Scientist: How does a nanobody grip a surface where acidic side chains, greasy patches and exposed backbone lie side by side? Any polar group it buries gives up water and needs a new partner. That is the problem posed by this DUF1659 domain-containing protein from Bacillales.

The target sequence is: MADQIPVSSTLRIDFETGLTEKGDIAFKRRSFTNIKTEATAEQLFSTAVAISSVQNYPMSEVTRVDTYSLIG

The starting nanobody is: QVQLQESGGGLVQAGGSLRLTCALSERDLSIKIVGWFRQPPGKEREFVASLTGINDYPHYTDSVKGRFTISRDNAENTLYLQMNSLKTEDTAVYYCAAGIRGKSIRAEYFDYWGQGTQVTVSS

Structure prediction before any mutation:
Amino acid sequence: MADQIPVSSTLRIDFETGLTEKGDIAFKRRSFTNIKTEATAEQLFSTAVAISSVQNYPMSEVTRVDTYSLIG
Amino acid sequence: QVQLQESGGGLVQAGGSLRLTCALSERDLSIKIVGWFRQPPGKEREFVASLTGINDYPHYTDSVKGRFTISRDNAENTLYLQMNSLKTEDTAVYYCAAGIRGKSIRAEYFDYWGQGTQVTVSS
Repeated sequence: MADQIPVSSTLRIDFETGLTEKGDIAFKRRSFTNIKTEATAEQLFSTAVAISSVQNYPMSEVTRVDTYSLIG
Repeated sequence: QVQLQESGGGLVQAGGSLRLTCALSERDLSIKIVGWFRQPPGKEREFVASLTGINDYPHYTDSVKGRFTISRDNAENTLYLQMNSLKTEDTAVYYCAAGIRGKSIRAEYFDYWGQGTQVTVSS
């Protein structure tokens, strides 16, 4: 009978920045902490698209990271 | 587990065009890169083109830039390689591949492979 309580959310956006001579794909990660825990996937993805539209590197991945407290 | 099947290979005259198709047996959201490799006669398998990330950002080997176009149709679960202005040097077995890591265009970073389709370009 344990419950979880939302504590924090982070929006993480990975941008592809290039290709190395070895063939490795280079990424730059931008993290936006202090995201409202009730934000929906649609709101977060739309926000990521908007950020992507005003910078030069293509958006590669959008992730939310949520932290919960467990209480029993 | 996703399975890949190439089609569309064949014999074509230099200067001609072919469109390769790769059918993926299922939608696998963990796949982060899809691409095409080729193995010319007597040579090692080499990278041709890939799509990376949610925006399908393309990479091409230099020898095919401007002639080949990689694309995909997520609704049909299908990857394409449009090959224009074909040269005899493009003769190879072409392989479709997919990877769950998406960190490199090197072959060892691709986890799923098709059986290959032969493309032969005659002069």

Colleague: All the structures and outcomes here are computed, and none comes from an assay. Numbering runs sequentially along each chain, not by an antibody scheme. The nanobody's CDR2 loop lies against target residues 58 to 61, CDR3 follows target residues 22 to 25, and Lys32 in CDR1 pairs with target Glu61. Each mutant is compared with the template, the best design up to that point.

Scientist: Mutations are all in the nanobody, then. What does Tyr57→His do?

Colleague: It is predicted to be helpful, and becomes the template. Like tyrosine, this CDR2 histidine rests against target Glu16 and Pro58, while nearby binder Asn55 gains side-chain contact with target Met59. The smaller ring may let the loop settle closer.

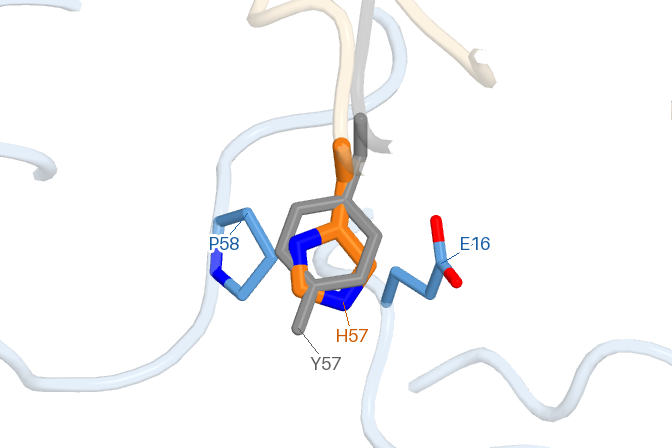
Tyr57→His beside target Glu16 and Pro58, with the old side chain gray, the new one orange and target residues blue. These views use one predicted model apiece and draw its polar contacts as dashes; the text follows the consensus of the predictions, so the two can differ.

Scientist: And Ser104→Arg/Ile105→Trp/Arg106→Thr, in CDR3?

Colleague: That is a far poorer predicted binder, with no reliable placement on the target. In the template, Ser104 hydrogen-bonds to the backbone of target Gly23, Ile105 lies against target Leu19 and Gly23, and Arg106 forms a salt bridge with target Asp24. Added bulk or the lost charge pair could be responsible.

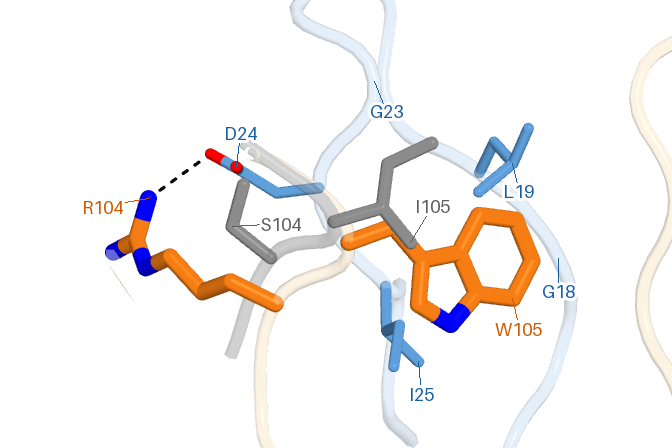
Ile105→Trp and Ser104→Arg near target Leu19, Gly23 and Asp24.

Scientist: What about Ser104→Gln alone?

Colleague: It is predicted to weaken binding greatly, and the complex becomes uncertain. Glutamine can donate a hydrogen bond too, but its longer arm probably cannot meet the backbone of target Gly23 from where serine sits.

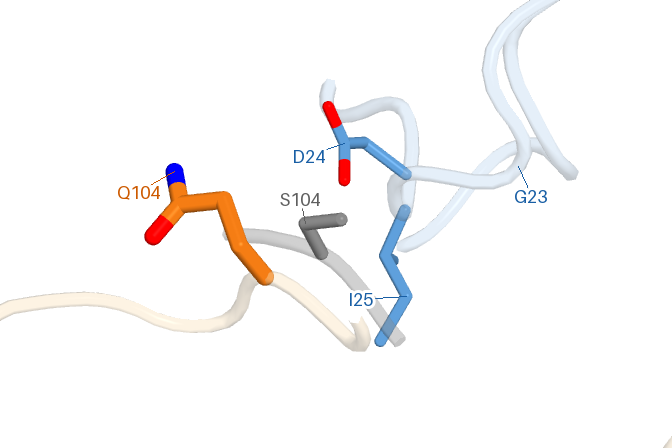
Ser104→Gln near target Gly23, Asp24 and Ile25.

Scientist: Aspartate is shorter. How does Ser104→Asp fare?

Colleague: It is predicted to be very harmful, leaving no dependable arrangement. A carboxylate cannot donate a hydrogen bond as serine's hydroxyl does, and target Asp24 may repel it. Since neutral glutamine also suffers, charge is unlikely to be the whole story.

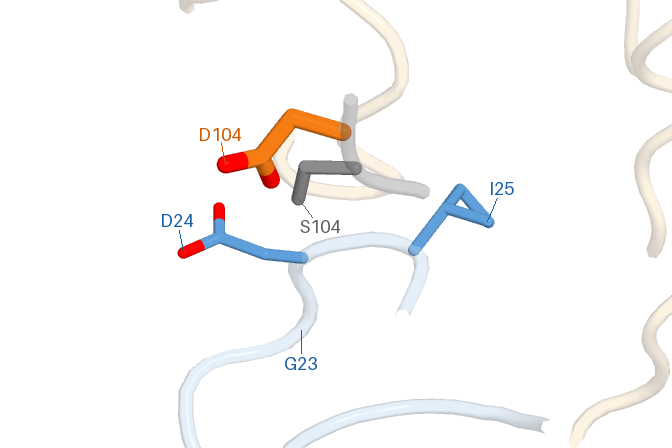
Ser104→Asp near target Gly23, Asp24 and Ile25.

Scientist: What happens with Asn55→Ala/Lys103→Thr?

Colleague: This is a better predicted binder, and the template takes both mutations. In CDR2, Ala55 gives up asparagine's side-chain contacts with target Met59, but pairs with its backbone and touches target Pro58. In CDR3, Thr103 keeps lysine's backbone bond to target Ile25. Threonine suits extended backbone, which may help, though the two effects cannot be separated.

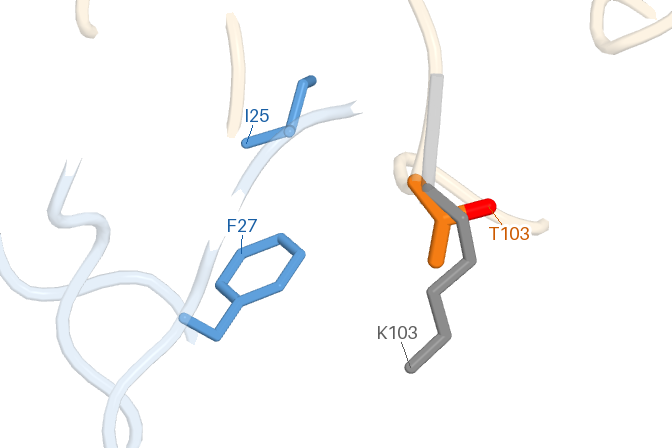
Lys103→Thr beside target Ile25 and Phe27.

Scientist: And His59→Trp/Ser104→Gln?

Colleague: Predicted binding is much weaker, and no trustworthy complex emerges. The template's His59, in CDR2, hydrogen-bonds to target Glu16 and touches target Leu19. Tryptophan might crowd that spot, but Gln104 is damaging by itself, so this says little about position 59.

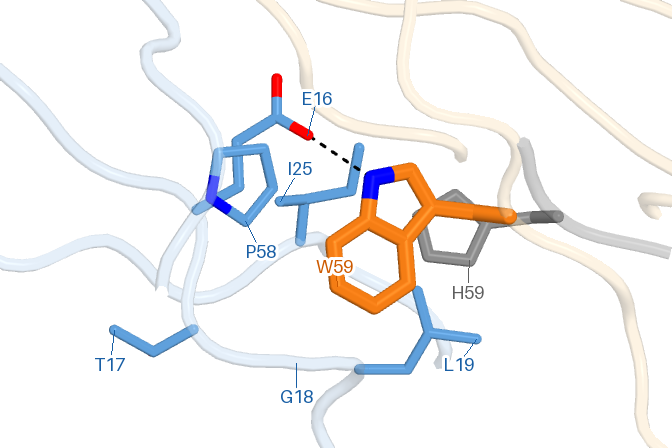
His59→Trp near target Glu16, Leu19 and Pro58.

Scientist: What of Leu29→Phe/Ile33→Glu/Ile54→Leu?

Colleague: Together they are predicted to strengthen binding, and all three carry forward. In CDR2, Leu54 keeps isoleucine's contacts with target Phe45, Ser60 and Glu61, adds target Met59 and Val62, and extends the backbone pairing from target Ser60 to Met59. Leucine branches farther from the backbone, which may fit this hollow better. Neither Phe29 nor Glu33, in CDR1, holds a lasting contact, but an indirect contribution remains possible.

Elsewhere, binder Thr52 gains a hydrogen bond to target Glu16, Ser104 gains one to target Asp24, and Thr103 meets target Phe27, while binder His59 loses touch with target Leu19.

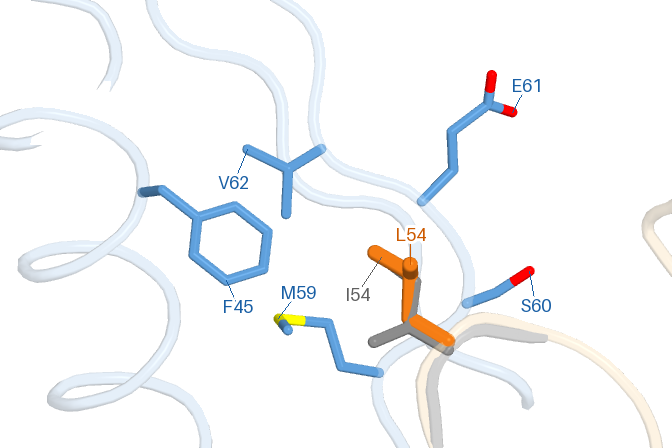
Ile54→Leu among target Phe45, Met59, Ser60, Glu61 and Val62.

Scientist: How about Lys32→Ala/Ser104→Thr?

Colleague: The pair is predicted to be harmful, so the template stays. Alanine removes the salt bridge to target Glu61, whereas threonine keeps serine's hydrogen bonds to target Gly23 and Asp24. The lost charge pair is the likelier cause, although threonine's extra methyl may cost something too.

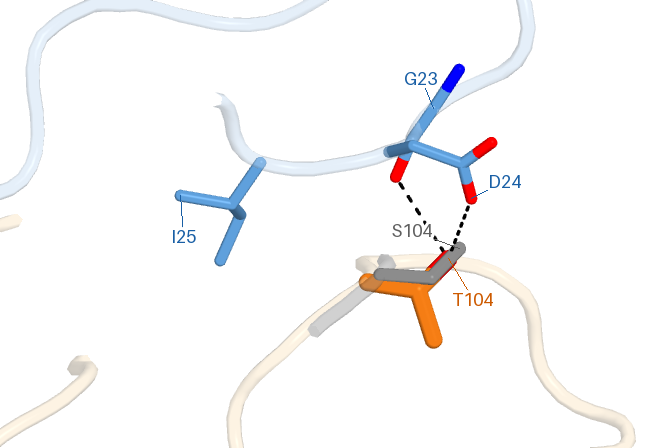
Ser104→Thr beside target Gly23, Asp24 and Ile25.

Scientist: What comes of Gly53→Ser/Gly102→Arg?

Colleague: A much poorer predicted binder, whose position on the target is unresolved. Gly53 in CDR2 only grazes target Glu16, Met59 and Ser60, and Gly102 in CDR3 brushes target Ile25 and Phe27. Light contact need not mean spare room: either glycine may allow a close approach or a bend that other residues resist.

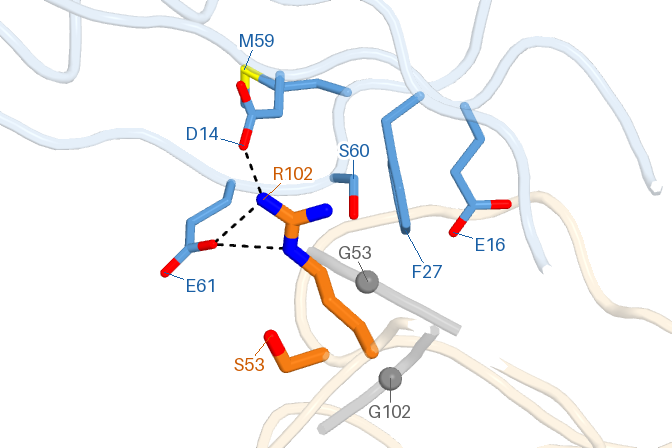
Gly102→Arg and Gly53→Ser near target Glu16, Phe27, Met59 and Ser60.

Scientist: And Gly53→Trp/Leu54→Ser/Pro58→Thr?

Colleague: These CDR2 mutations are predicted to weaken binding sharply, with no clear docking. Serine removes the hydrocarbon that meets target Phe45 and Val62, and tryptophan puts a large ring where there was no side chain. Binder Pro58 has no stable target contact but may shape the loop.

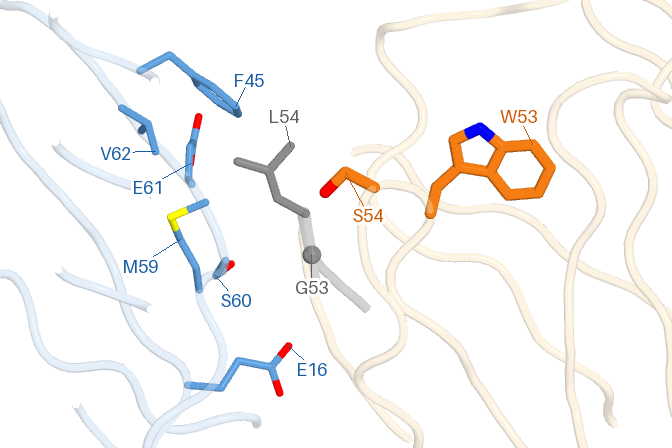
Leu54→Ser and Gly53→Trp, overlaid on the template's pose, near target Glu16, Phe45, Met59 and Val62.

Scientist: Where does His57→Lys/Ser104→Tyr land?

Colleague: It is a far poorer predicted binder, lacking a credible complex. Lysine might complement target Glu16, but it gives up the ring lying against target Pro58. Tyrosine keeps a hydroxyl, yet probably holds it too far out for serine's bonds to target Gly23 and Asp24.

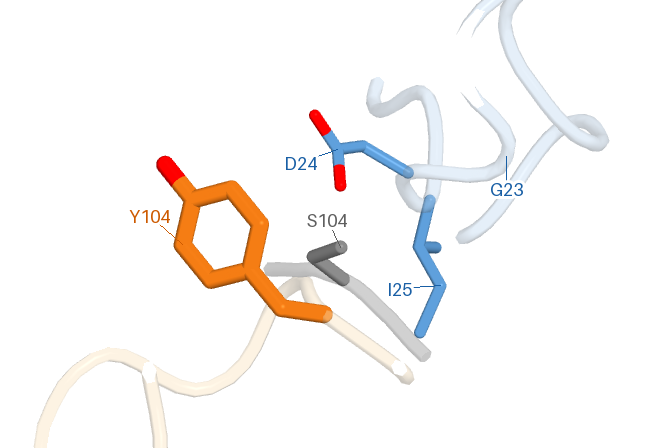
Ser104→Tyr near target Gly23, Asp24 and Ile25.

Scientist: What about Gly53→Lys/Ser104→His?

Colleague: The combination is predicted to be very harmful, and its placement is in doubt. Lysine could in principle pair with target Glu16, but may not fit in glycine's place. Histidine's ring seems unlikely to copy serine's short reach to target Gly23 and Asp24.

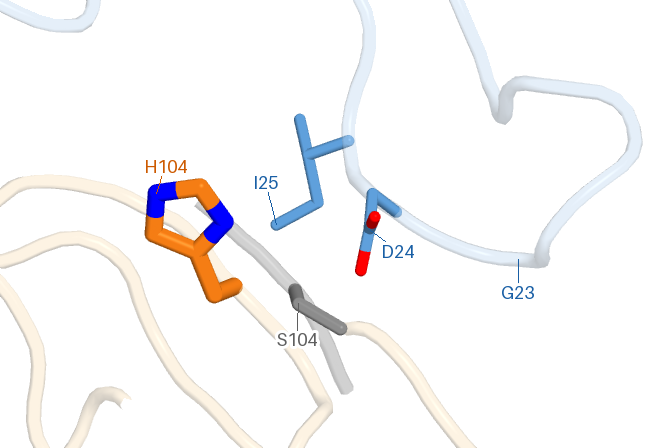
Ser104→His near target Gly23, Asp24 and Ile25.

Scientist: And Ala55→Asn/Ile105→Thr?

Colleague: Binding is predicted to weaken. Asn55 regains its side-chain contacts with target Met59 but loses alanine's contact with target Pro58. Thr105 still touches target Leu19 and keeps its backbone bond to target Gly23, but trades snug contact with that glycine for another hydrogen bond. The new polar bonds may not repay the cost of shedding water and losing nonpolar contact.

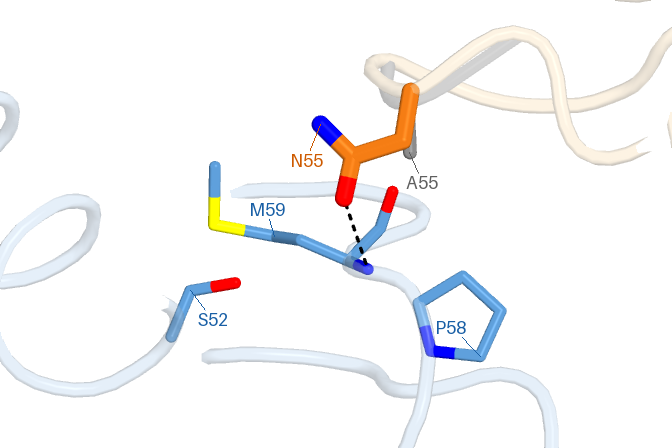
Ala55→Asn near target Ser52, Pro58 and Met59.

Scientist: How does Leu54→Ser/Thr103→Leu/Ile105→Phe do?

Colleague: It is predicted to weaken binding severely, and no convincing arrangement appears. Serine probably leaves the hollow by target Phe45 unfilled. The CDR3 mutations enlarge two residues whose backbones bond to target Ile25 and Gly23, which could disturb that pairing. Any of the three might contribute.

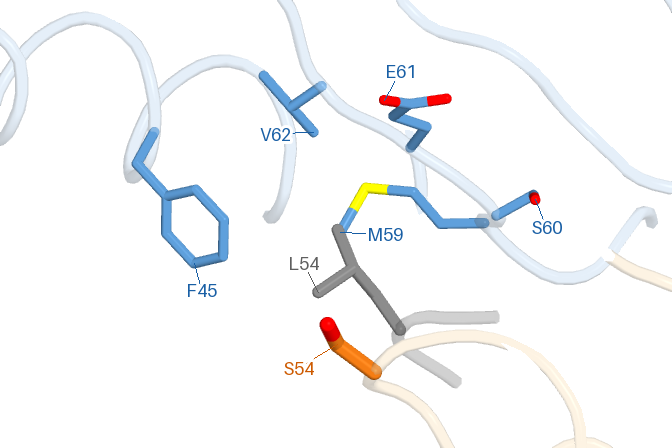
Leu54→Ser, overlaid on the template's pose, among target Phe45, Met59, Ser60, Glu61 and Val62.

Scientist: What is the effect of Thr52→Ile/Ser104→Phe?

Colleague: The mutant is a much poorer predicted binder, with no well-defined complex. Each mutation removes a hydroxyl: binder Thr52 bonds to target Glu16, and Ser104 to target Gly23 and Asp24. Nonpolar replacements would presumably cover those groups without satisfying them.

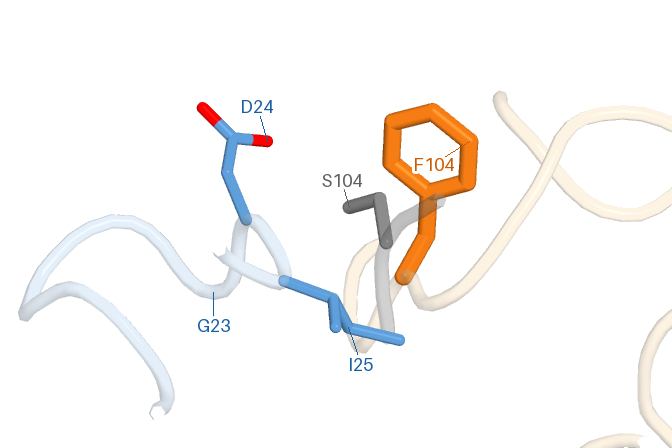
Ser104→Phe, overlaid on the template's pose, near target Gly23, Asp24 and Ile25.

Scientist: And Leu54→Phe by itself?

Colleague: It is predicted to be very harmful. Phenylalanine still meets target Phe45 and keeps the backbone bond to target Ser60. However, it loses leucine's close fit against target residues 59 to 62, along with the backbone bond to Met59. The rigid ring seems to prop the loop away, suggesting that shape matters as well as greasiness.

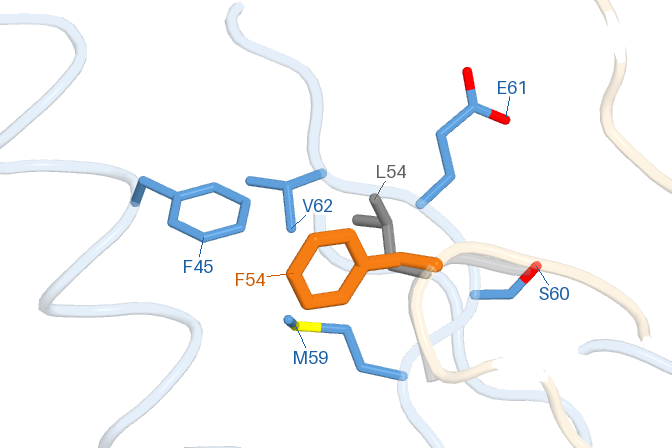
Leu54→Phe among target Phe45, Met59, Ser60, Glu61 and Val62.

Scientist: What about Lys32→Gly/Ala55→Val/Ser104→Gly?

Colleague: Predicted binding falls steeply, and the docking becomes unreliable. The glycines remove the salt bridge to target Glu61 and the hydroxyl serving target Gly23 and Asp24, and may loosen both loops. Valine adds a branch beside target Pro58. The blame cannot be divided among them.

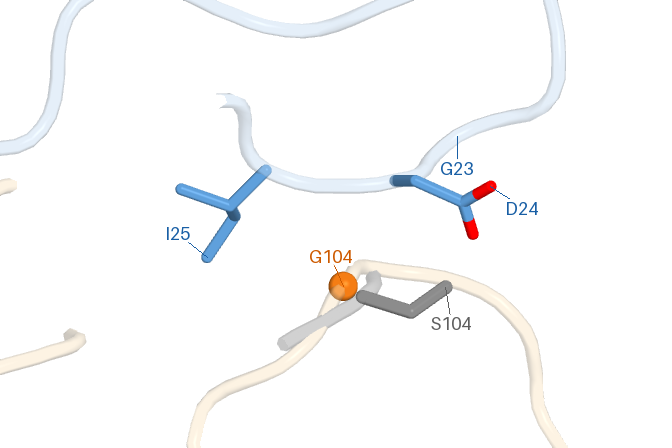
Ser104→Gly near target Gly23, Asp24 and Ile25.

Scientist: And Gly53→Glu/Ala55→Val/Ser104→Asp?

Colleague: That is a far poorer predicted binder, again without a settled position. Asp104 is already damaging alone. Glu53 would bring negative charge toward target Glu16, and Val55 might crowd target Pro58, but neither effect is isolated.

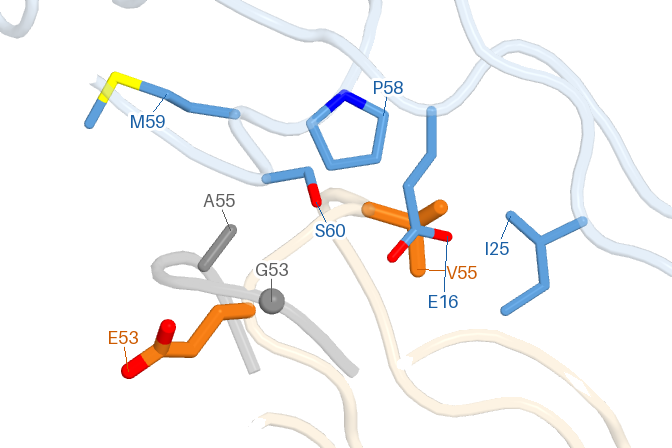
Ala55→Val and Gly53→Glu, overlaid on the template's pose, near target Glu16, Pro58, Met59 and Ser60.

Scientist: Which design comes out best overall?

Colleague: The one carrying Leu29→Phe/Ile33→Glu/Ile54→Leu/Asn55→Ala/Tyr57→His/Lys103→Thr. It is a far better predicted binder than the start, though confidence in its interface is only moderate.

Its sequence is: QVQLQESGGGLVQAGGSLRLTCALSERDFSIKEVGWFRQPPGKEREFVASLTGLADHPHYTDSVKGRFTISRDNAENTLYLQMNSLKTEDTAVYYCAAGIRGTSIRAEYFDYWGQGTQVTVSS

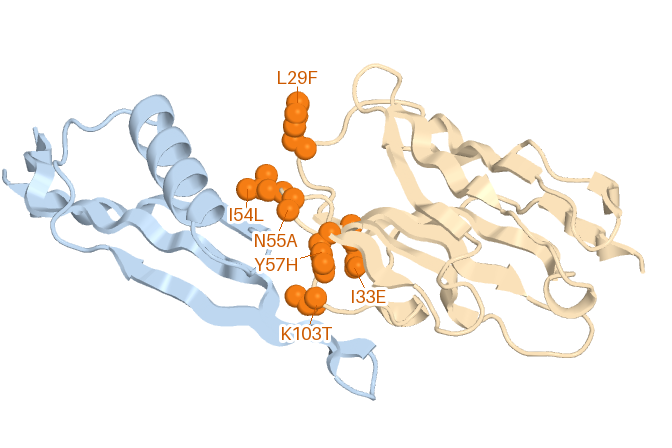
The whole final complex, with the target pale blue, the binder pale orange and side chains that differ from the start as orange spheres.

Scientist: So what does this target want from a binder?

Colleague: The predictions favor backbone pairing at two places, with side chains that let the loops lie close. In CDR2, binder positions 54 and 55 pair with target Met59 and Ser60. Position 54 favors an aliphatic side chain such as leucine, reaching target Phe45 and Val62, while Ala55 and His57 rest on target Pro58. In CDR3, Thr103 and Ile105 pair with target Ile25 and Gly23 and supply nonpolar contact. Between them, position 104 favors serine's small hydroxyl.

The target's acids each have partners in the best design: binder Lys32 for target Glu61, binder Thr52 and His59 for target Glu16, and binder Ser104 and Arg106 for target Asp24.

The clearest things to avoid are phenylalanine at binder position 54 and glutamine or aspartate at 104. Other bulky residues at 104, replacing the glycines at 53 and 102, and stripping an acid of its partner also look unfavorable, though that evidence comes from combined mutations.